The target is the Activator of Hsp90 ATPase homologue 1/2-like C-terminal domain-containing protein from Bacillales.

Target sequence: MEVPRQGLLPDIRMMQVVDFPIQKVWEAIATSEGIAAWFMLNDFKPALGHMFFVDASPIGLIPCKVTLIDPPNRLSYEWGKDWLLTFELRDLDGQTELTVVHSGWDVNKVAESGRTHTVAHEKLSLAWTVLINRLVRRAIKK

Starting nanobody, numbered sequentially rather than by an antibody scheme: QVQLVESGGGLVQAEGSLRLSCLVSGDISDSYVLGWYRQAPGKQREFVARIFSNDLTSYADSVRGRFTISKDNSKKTLYLQMGSLQPEDTAVYYCRLISESDYWGQGTQVTVSS

In silico complex, binder last:
């Protein structure tokens, strides 16, 4: 186990097995309509290097950029100035292992919300459980 | 290189309607957000409505149901249809384009009399 460097917070990592085929879960994370159902309004396109915006009200519009896309298994995009969101899907015989990694944390930085990264990290560590639940209910089951 | 020119403001009585236009000139990327903001005297500029390049929209709570944002890509024009206007809607209305850079128009005055 690697000890975090001074000035850094650990990645937020969440894993959940979802009782749906990998292609259904992929559509929830890698289409504008899917992302809008559980996360934020956006103009995402599933193309490497594509810049897009998400509506993180009340914070405002946040620029994002696709940094990795390997359908149906992996998607990463930058979220704002500091953060990277990574989604990894693995087929488990008709079910899907969904892993979400939220990285780029630094105790010396302030997020777009105006909160320190330390405060935001605590809140988002809890919030990702709620967001993954929304993904299943709103983007996949629909 | 991008310019935004608002038009359509003016004086209108309460419960009336206005349609604002914003002509967008220059080249813009495939991903962008167009929006309307407003600034009343003595207040900070506030968000009113926005439309994404893929036509998704969102609205401030204070205007939801009364205002409609739209765009016409062939005319490179952003619109704000304002209905059920109230004196509280009196402000300078600004067009904004967010893309690789952040652009603002000059503003157009909307005045709603009681």
């Amino acid at each position: 186990m690697e000890v975090p460097r001074q000035g850094l917070l650990p990645d937020i990592r969440m894993m959940q097995v979802v009782d749906f085929p990998i292609q259904k879960v992929w559509e929830a994370i890698a289409t504008s309509e899917g992302i809008a159902a559980w996360f934020m309004l956006n103009d995402f396109k599933p193309a490497l290097g594509h810049m897009f915006f998400v509506d993180a009200s009340p914070i405002g519009l946040i620029p994002c950029k696709v940094t990795l896309i390997d359908p149906p298994n992996r998607l990463s995009y930058e979220w704002g100035k500091d953060w990277l969101l990574t989604f990894e899907l693995r087929d488990l015989d008709g079910q899907t292992e969904l892993t979400v990694v939220h990285s780029g944390w630094d105790v010396n930085k302030v997020a777009e919300s105006g909160r320190t990264h330390t405060v935001a990290h605590e809140k988002l560590s809890l919030a990702w459980t709620v967001l993954i639940n929304r993904l299943v209910r709103r983007a996949i089951k629909k | 290189q991008v310019q935004l020119v608002e038009s359509g403001g003016g004086l209108v009585q309460a419960e009336g309607s206005l349609r604002l236009s914003c002509l967008v000139s220059g080249d813009i990327s495939d991903s962008y957000v167009l929006g309307w903001y407003r600034q009343a005297p003595g207040k900070q500029r506030e968000f009113v409505a926005r439309i994404f390049s893929n036509d998704l929209t969102s609205y401030a709570d204070s205007v939801r149901g009364r205002f409609t944002i739209s765009k016409d890509n062939s005319k490179k024009t952003l619109y704000l249809q304002m209905g059920s206007l109230q004196p509280e809607d009196t402000a300078v209305y600004y067009c904004r384009l967010i893309s690789e850079s952040d652009y603002w128009g000059q503003g157009t005055q909307v005045t709603v009399s009681s």

Nothing was tested in the laboratory, so every structure and every effect on binding described here is a model's prediction.

The first round changed the nanobody's serine 99 to lysine. This CDR3 serine only grazed Phe53, on a strand of the target. The variant was about as good a predicted binder as the starting design, and the mutation was not kept. Lysine also just brushed Phe53, so its extra length and positive charge apparently found no partner.

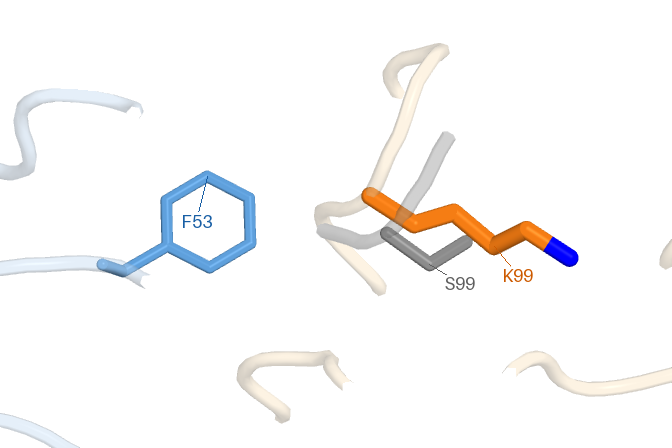
Serine 99 to lysine beside the target's Phe53, with the old side chain in gray, the new one in orange and target residues in blue. The close-ups each come from a single predicted structure, whose polar contacts are dashed; some don't hold up in repeat predictions, and the text doesn't count them.

Round two changed leucine 56 to glutamine in CDR2, where the leucine had made only faint contact with the target's Ser32, Leu41 and Asn42. The result was a better predicted binder and became the best design so far. Gln56 formed hydrogen bonds to Ser32, in a target helix, and to the backbone of Asn42, in a loop. An amide can both donate and accept hydrogen bonds, which probably let it use polar groups that leucine could not.

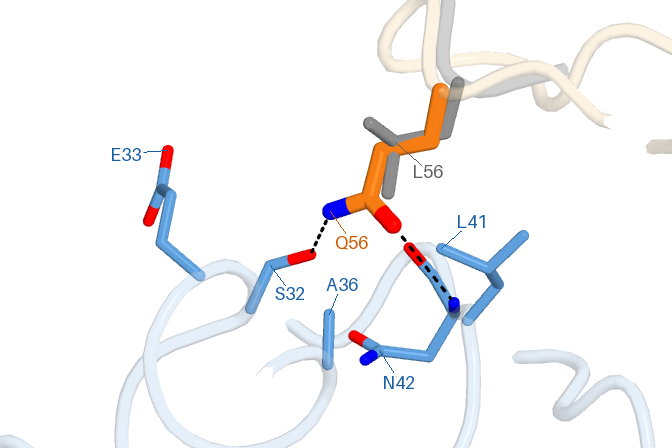
Leucine 56 to glutamine, with the target's Ser32, Leu41 and Asn42.

Round three made two CDR3 mutations, isoleucine 98 to leucine and serine 99 to alanine. Ile98 had rested against the target's Phe53, which Ser99 only skimmed. Together they gave a better predicted binder, and both were carried forward. Leu98 kept the contact with Phe53 and also reached the target's Leu61, while Ala99 remained peripheral. Branching one carbon farther from the backbone may help leucine cover this hydrophobic patch, but neither mutation was tried alone, so the credit cannot be assigned.

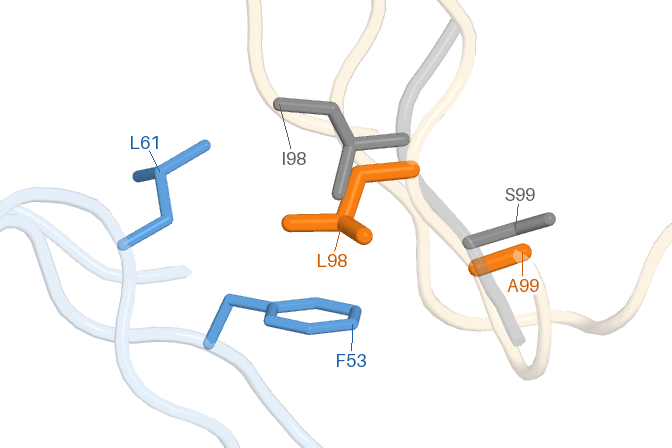
Isoleucine 98 to leucine and serine 99 to alanine, with the target's Phe53 and Leu61.

In round four, serine 58 was changed to glycine. The serine, in CDR2, lay at the fringe of the target's Leu41 and Asp55. This too was a better predicted binder, and it joined the earlier three mutations in the best design so far. Gly58 retained only a light touch on Leu41, so new contacts do not explain the gain. Removing the side chain may have given the neighboring residues more room or backbone freedom.

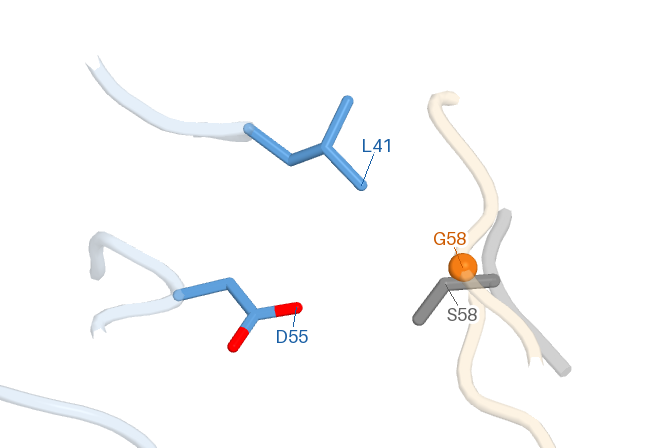
Serine 58 to glycine, with the target's Leu41 and Asp55.

Round five turned to CDR1 and changed serine 31 to asparagine. Ser31 made hydrogen bonds to the target's Asp43 and to the backbone of its Met51. A much poorer predicted binder resulted, and the serine stayed. Asn31 held on to Met51 but not Asp43. A second hydrogen bond to Asp43, which the best design so far made through the backbone of the nanobody's Tyr32, also disappeared. The larger amide probably could not fit where the hydroxyl had without shifting the loop.

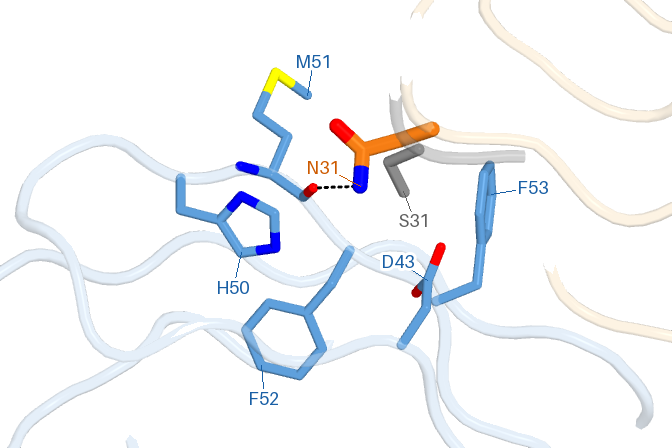
Serine 31 to asparagine, with the target's Asp43, Met51 and nearby strand residues.

Round six changed valine 33 to tryptophan, replacing a compact CDR1 residue that sat against the target's Phe53 and Leu61. The variant was a far poorer predicted binder and was dropped. Trp33 packed against the same two residues, but the bond from the nanobody's Tyr32 backbone to the target's Asp43 was lost. The bulky ring seems to have displaced its neighbor without gaining a new partner.

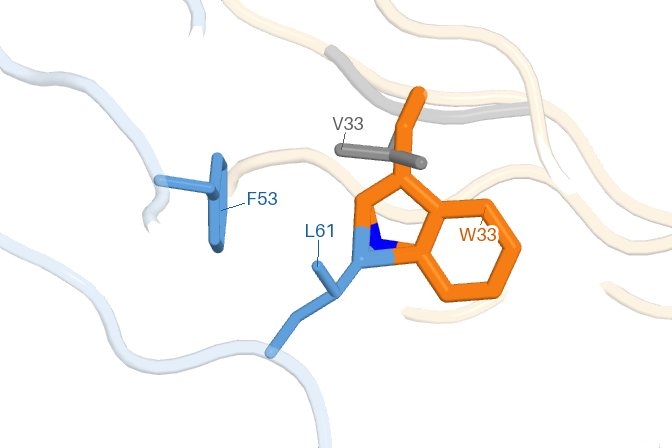
Valine 33 to tryptophan, with the target's Phe53 and Leu61.

The seventh round changed serine 53 to alanine, removing a CDR2 hydroxyl that hydrogen-bonded to the target's Asp43. This made a poorer predicted binder, so it was not kept. Ala53 was left with only marginal contact to Asp43. Because the two side chains differ by just the hydroxyl, the missing hydrogen bond is the likeliest cause.

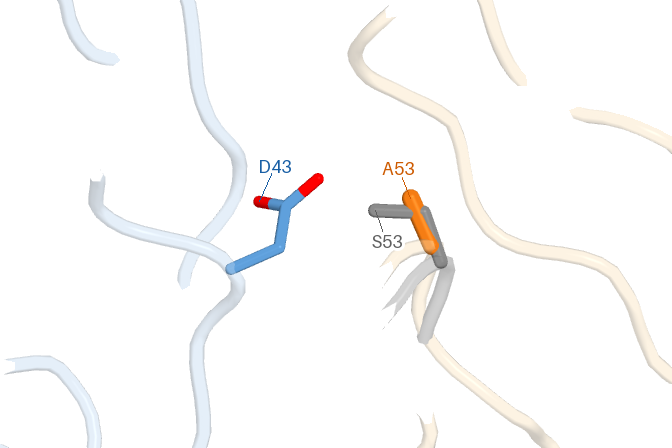
Serine 53 to alanine, with the target's Asp43.

Round eight changed phenylalanine 52 to tyrosine. This CDR2 ring was central to the interface, lying against the target's Leu41, Asn42, Asp43, Phe53, Asp55 and Leu61. The design became a much poorer predicted binder and was set aside. The model could not place it on the target with confidence, so no new contacts can be described. A ring so closely surrounded may have no room for an added hydroxyl, which is also costly to bury without a partner.

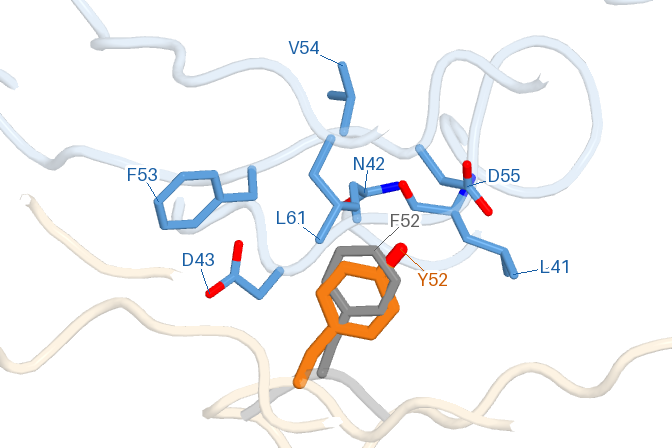
Phenylalanine 52 to tyrosine, with the target's Leu41, Asn42, Asp43, Phe53, Asp55 and Leu61.

In round nine, glutamine 56 was changed to glutamate. In the best design so far, the glutamine hydrogen-bonded to the target's Ser32 side chain and to the backbones of Ser32 and Asn42. The outcome was a far poorer predicted binder, and the mutation was discarded. Glu56 merely grazed the target's Leu41 and Asn42, and the nanobody's Tyr32 lost its backbone bond to Asp43. Glutamate has nearly the same shape as glutamine but is charged and cannot donate hydrogen bonds, which suggests that the amide's donor group mattered.

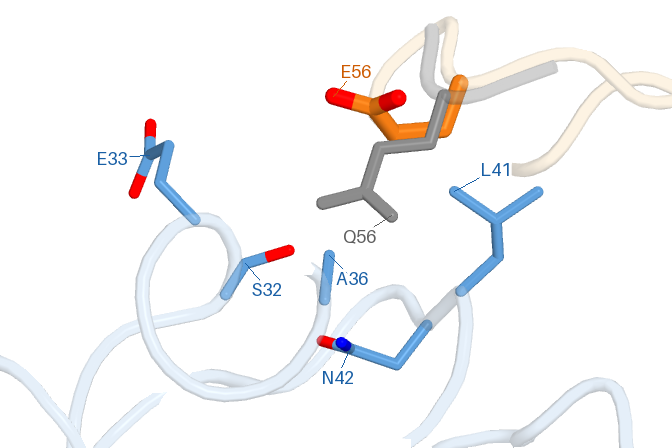
Glutamine 56 to glutamate, with the target's Ser32, Glu33, Leu41 and Asn42.

Round ten changed glutamine 56 to glycine, removing the side chain that linked the target's Ser32 and Asn42. Again the variant was a much poorer predicted binder, and glutamine was retained. Gly56 made no consistent contact with the target. Taken with leucine and glutamate, this implied that the position needs both reach and suitable hydrogen-bonding groups.

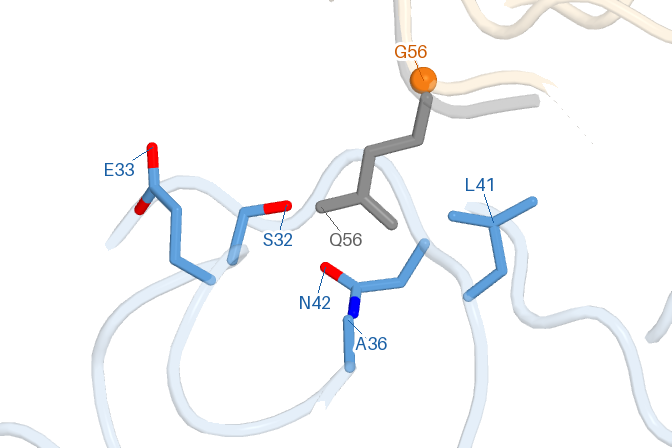
Glutamine 56 to glycine, with the target's Ser32, Leu41 and Asn42.

Round eleven changed serine 53 to arginine, putting a positive charge in place of the nanobody hydroxyl that bonded to the target's Asp43. It produced a far poorer predicted binder and went no further. Instead of forming a salt bridge with Asp43, Arg53 lay near the target's Lys45, another positive charge, and the nanobody's Tyr32 backbone lost its bond to Asp43. Arginine probably overshot the acid, adding repulsion and crowding to the loss of the hydroxyl already seen with alanine.

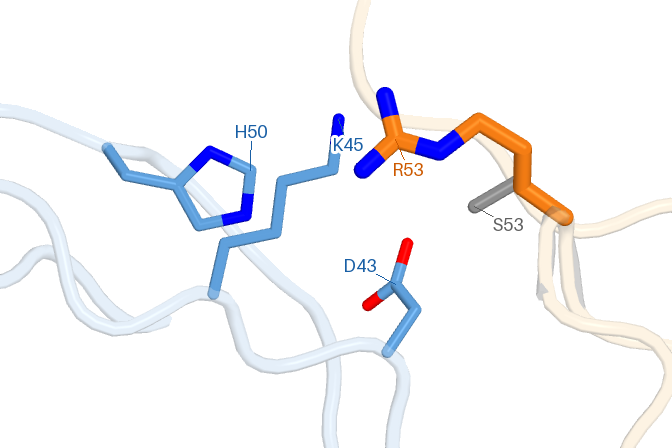
Serine 53 to arginine, with the target's Asp43, Lys45 and His50.

Round twelve changed arginine 96 to valine at the base of CDR3, where the arginine had only slight contact with the target's Leu61. The variant proved a much poorer predicted binder and was rejected. No reliable arrangement of the complex emerged. So small a contact does not explain the loss, though Arg96 may help hold the nanobody's own loops in shape.

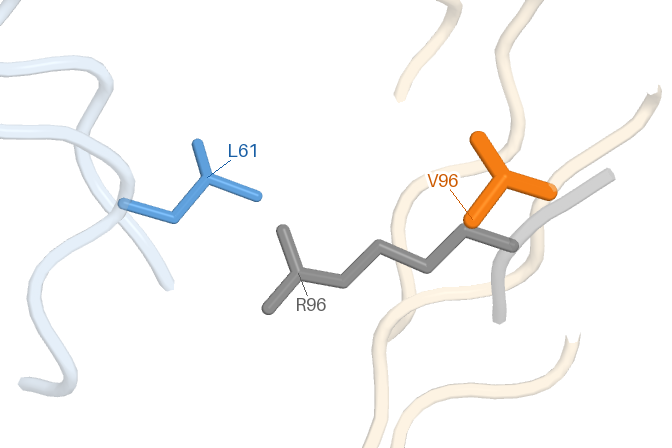
Arginine 96 to valine, with the target's Leu61.

Next came leucine 98 to phenylalanine, in round thirteen. This CDR3 leucine nestled against the target's Phe53 and Leu61. A poorer predicted binder came out, so leucine remained. Phe98 packed against the same pair, leaving no obvious missing contact to blame. A rigid, flat ring may fit this patch less well than a smaller aliphatic side chain.

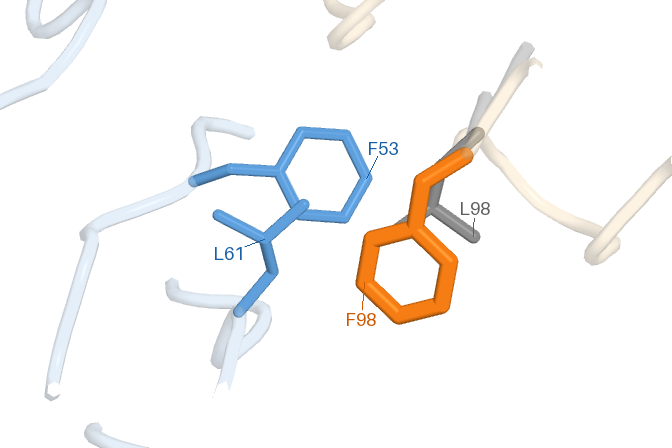
Leucine 98 to phenylalanine, with the target's Phe53 and Leu61.

Round fourteen combined serine 31 to glycine with tyrosine 32 to phenylalanine in CDR1. Ser31 had bonded to the target's Asp43 and Met51 backbone, while Tyr32 bonded to Asp43 through its own backbone. The pair made a far poorer predicted binder, and neither was kept. Phe32 preserved the backbone bond, but Gly31 lost both hydrogen bonds and only skimmed the target's Asp43, Met51 and Phe53. That loss is a plausible cause, although the two mutations were not separated.

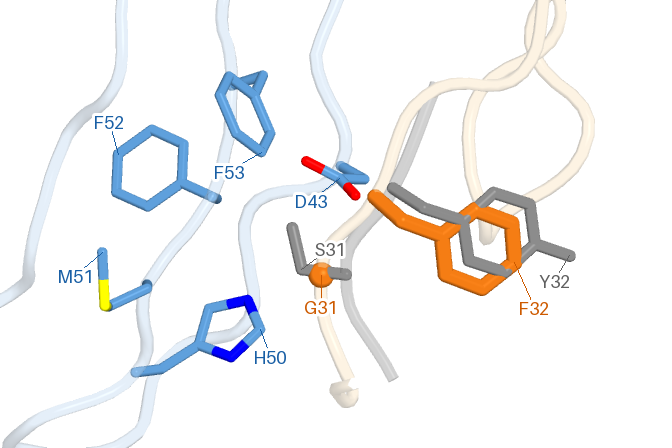
Serine 31 to glycine and tyrosine 32 to phenylalanine, with the target's Asp43, Met51 and Phe53.

In round fifteen, glycine 58 was changed to aspartate, restoring a side chain where CDR2 lightly touched the target's Leu41. The design was a much poorer predicted binder, and glycine stayed. Asp58 pressed against Leu41 but brought its negative charge close to the target's Asp55. Repulsion probably outweighed the added contact, and it may have disturbed the salt bridge between Asp55 and the nanobody's Arg50.

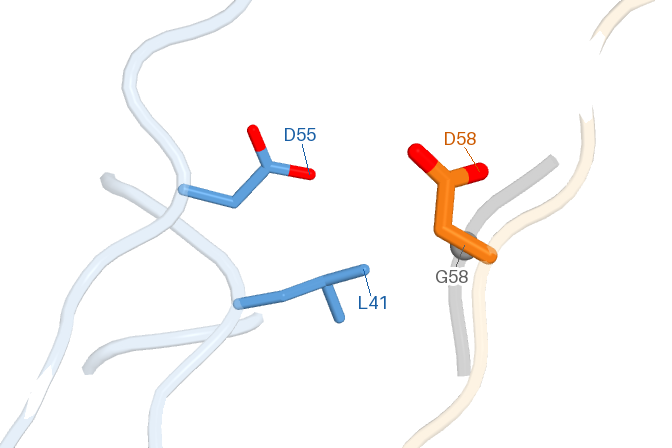
Glycine 58 to aspartate, with the target's Leu41 and Asp55.

Round sixteen paired glycine 58 to tyrosine with alanine 99 to isoleucine. The old residues had made only glancing contacts, with the target's Leu41 and Phe53 respectively. The combination was a far poorer predicted binder and was abandoned. Tyr58 packed against Leu41, while Ile99 still hardly reached Phe53, so the contacts give no clear explanation. Crowding at position 58 would fit the earlier preference for glycine, but the isoleucine may also have contributed.

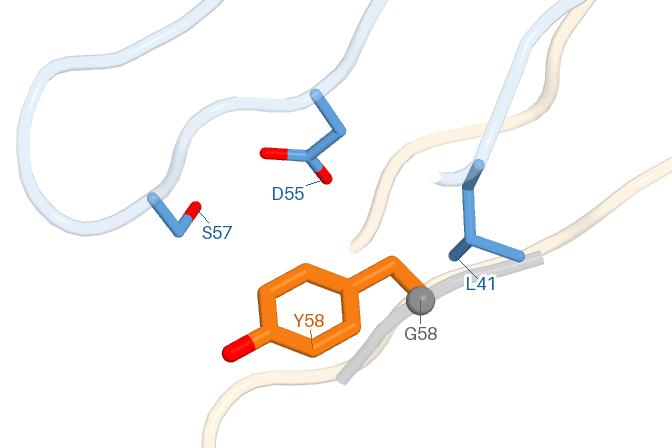
Glycine 58 to tyrosine, with the target's Leu41, Asp55 and Ser57.

Round seventeen changed serine 31 to tryptophan, placing a large ring where the CDR1 hydroxyl had bonded to the target's Asp43 and Met51 backbone. This gave a much poorer predicted binder and was not kept. Trp31 lay along the target's Met51, Phe52 and Phe53, but both of the serine's hydrogen bonds were gone, as was the nanobody's Tyr32 backbone bond to Asp43. Extra packing apparently could not replace that network. Every substitute tried at position 31 had lost the bond to Asp43.

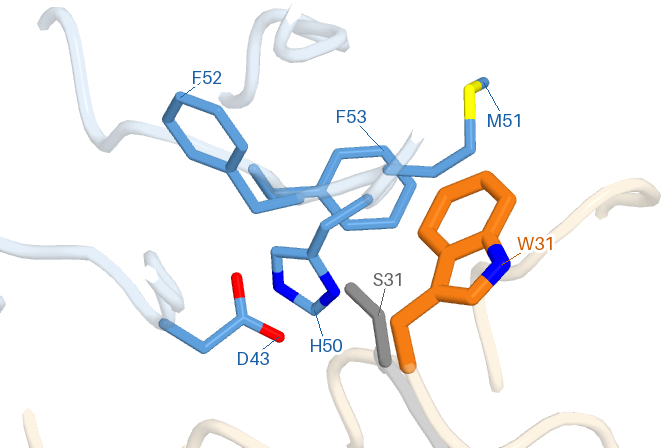
Serine 31 to tryptophan, with the target's Asp43, Met51, Phe52 and Phe53.

The best design overall was the one from round four, carrying leucine 56 to glutamine, serine 58 to glycine, isoleucine 98 to leucine and serine 99 to alanine. It was a far better predicted binder than the starting nanobody, and its interface was modelled with confidence.

Final sequence: QVQLVESGGGLVQAEGSLRLSCLVSGDISDSYVLGWYRQAPGKQREFVARIFSNDQTGYADSVRGRFTISKDNSKKTLYLQMGSLQPEDTAVYYCRLLAESDYWGQGTQVTVSS

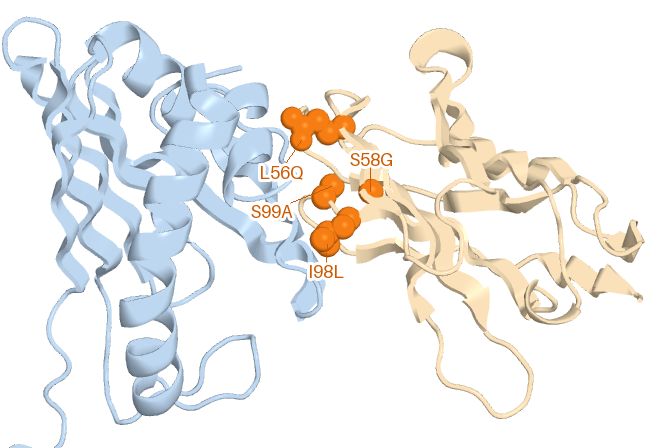
The whole final complex, with the target in pale blue, the nanobody in pale orange and the side chains that differ from the start as orange spheres.

The predictions favored a binder that surrounds the target's Asp43 with compact hydrogen-bond donors, here the nanobody's Ser31, Ser53 and Tyr32 backbone. They also favored neutral amides facing the target's Ser32 and Asn42, supplied by Asn54 and Gln56. The target's hydrophobic Phe53 and Leu61 were best covered by the nanobody's Val33, Leu98 and a Phe52 ring with no added hydroxyl, with Arg50 pairing with the target's Asp55 alongside. Glycine was preferred at binder position 58, and Arg96 was worth keeping despite its scant contact, while position 99 contributed little directly.

The predictions argued against larger side chains at binder positions 31, 33, 52 and 98, against acids at 56 and 58, and against a long positive side chain at 53, near the target's Lys45. Above all, they favored keeping the hydrogen bonds around the target's Asp43 intact over adding bulk for more contact.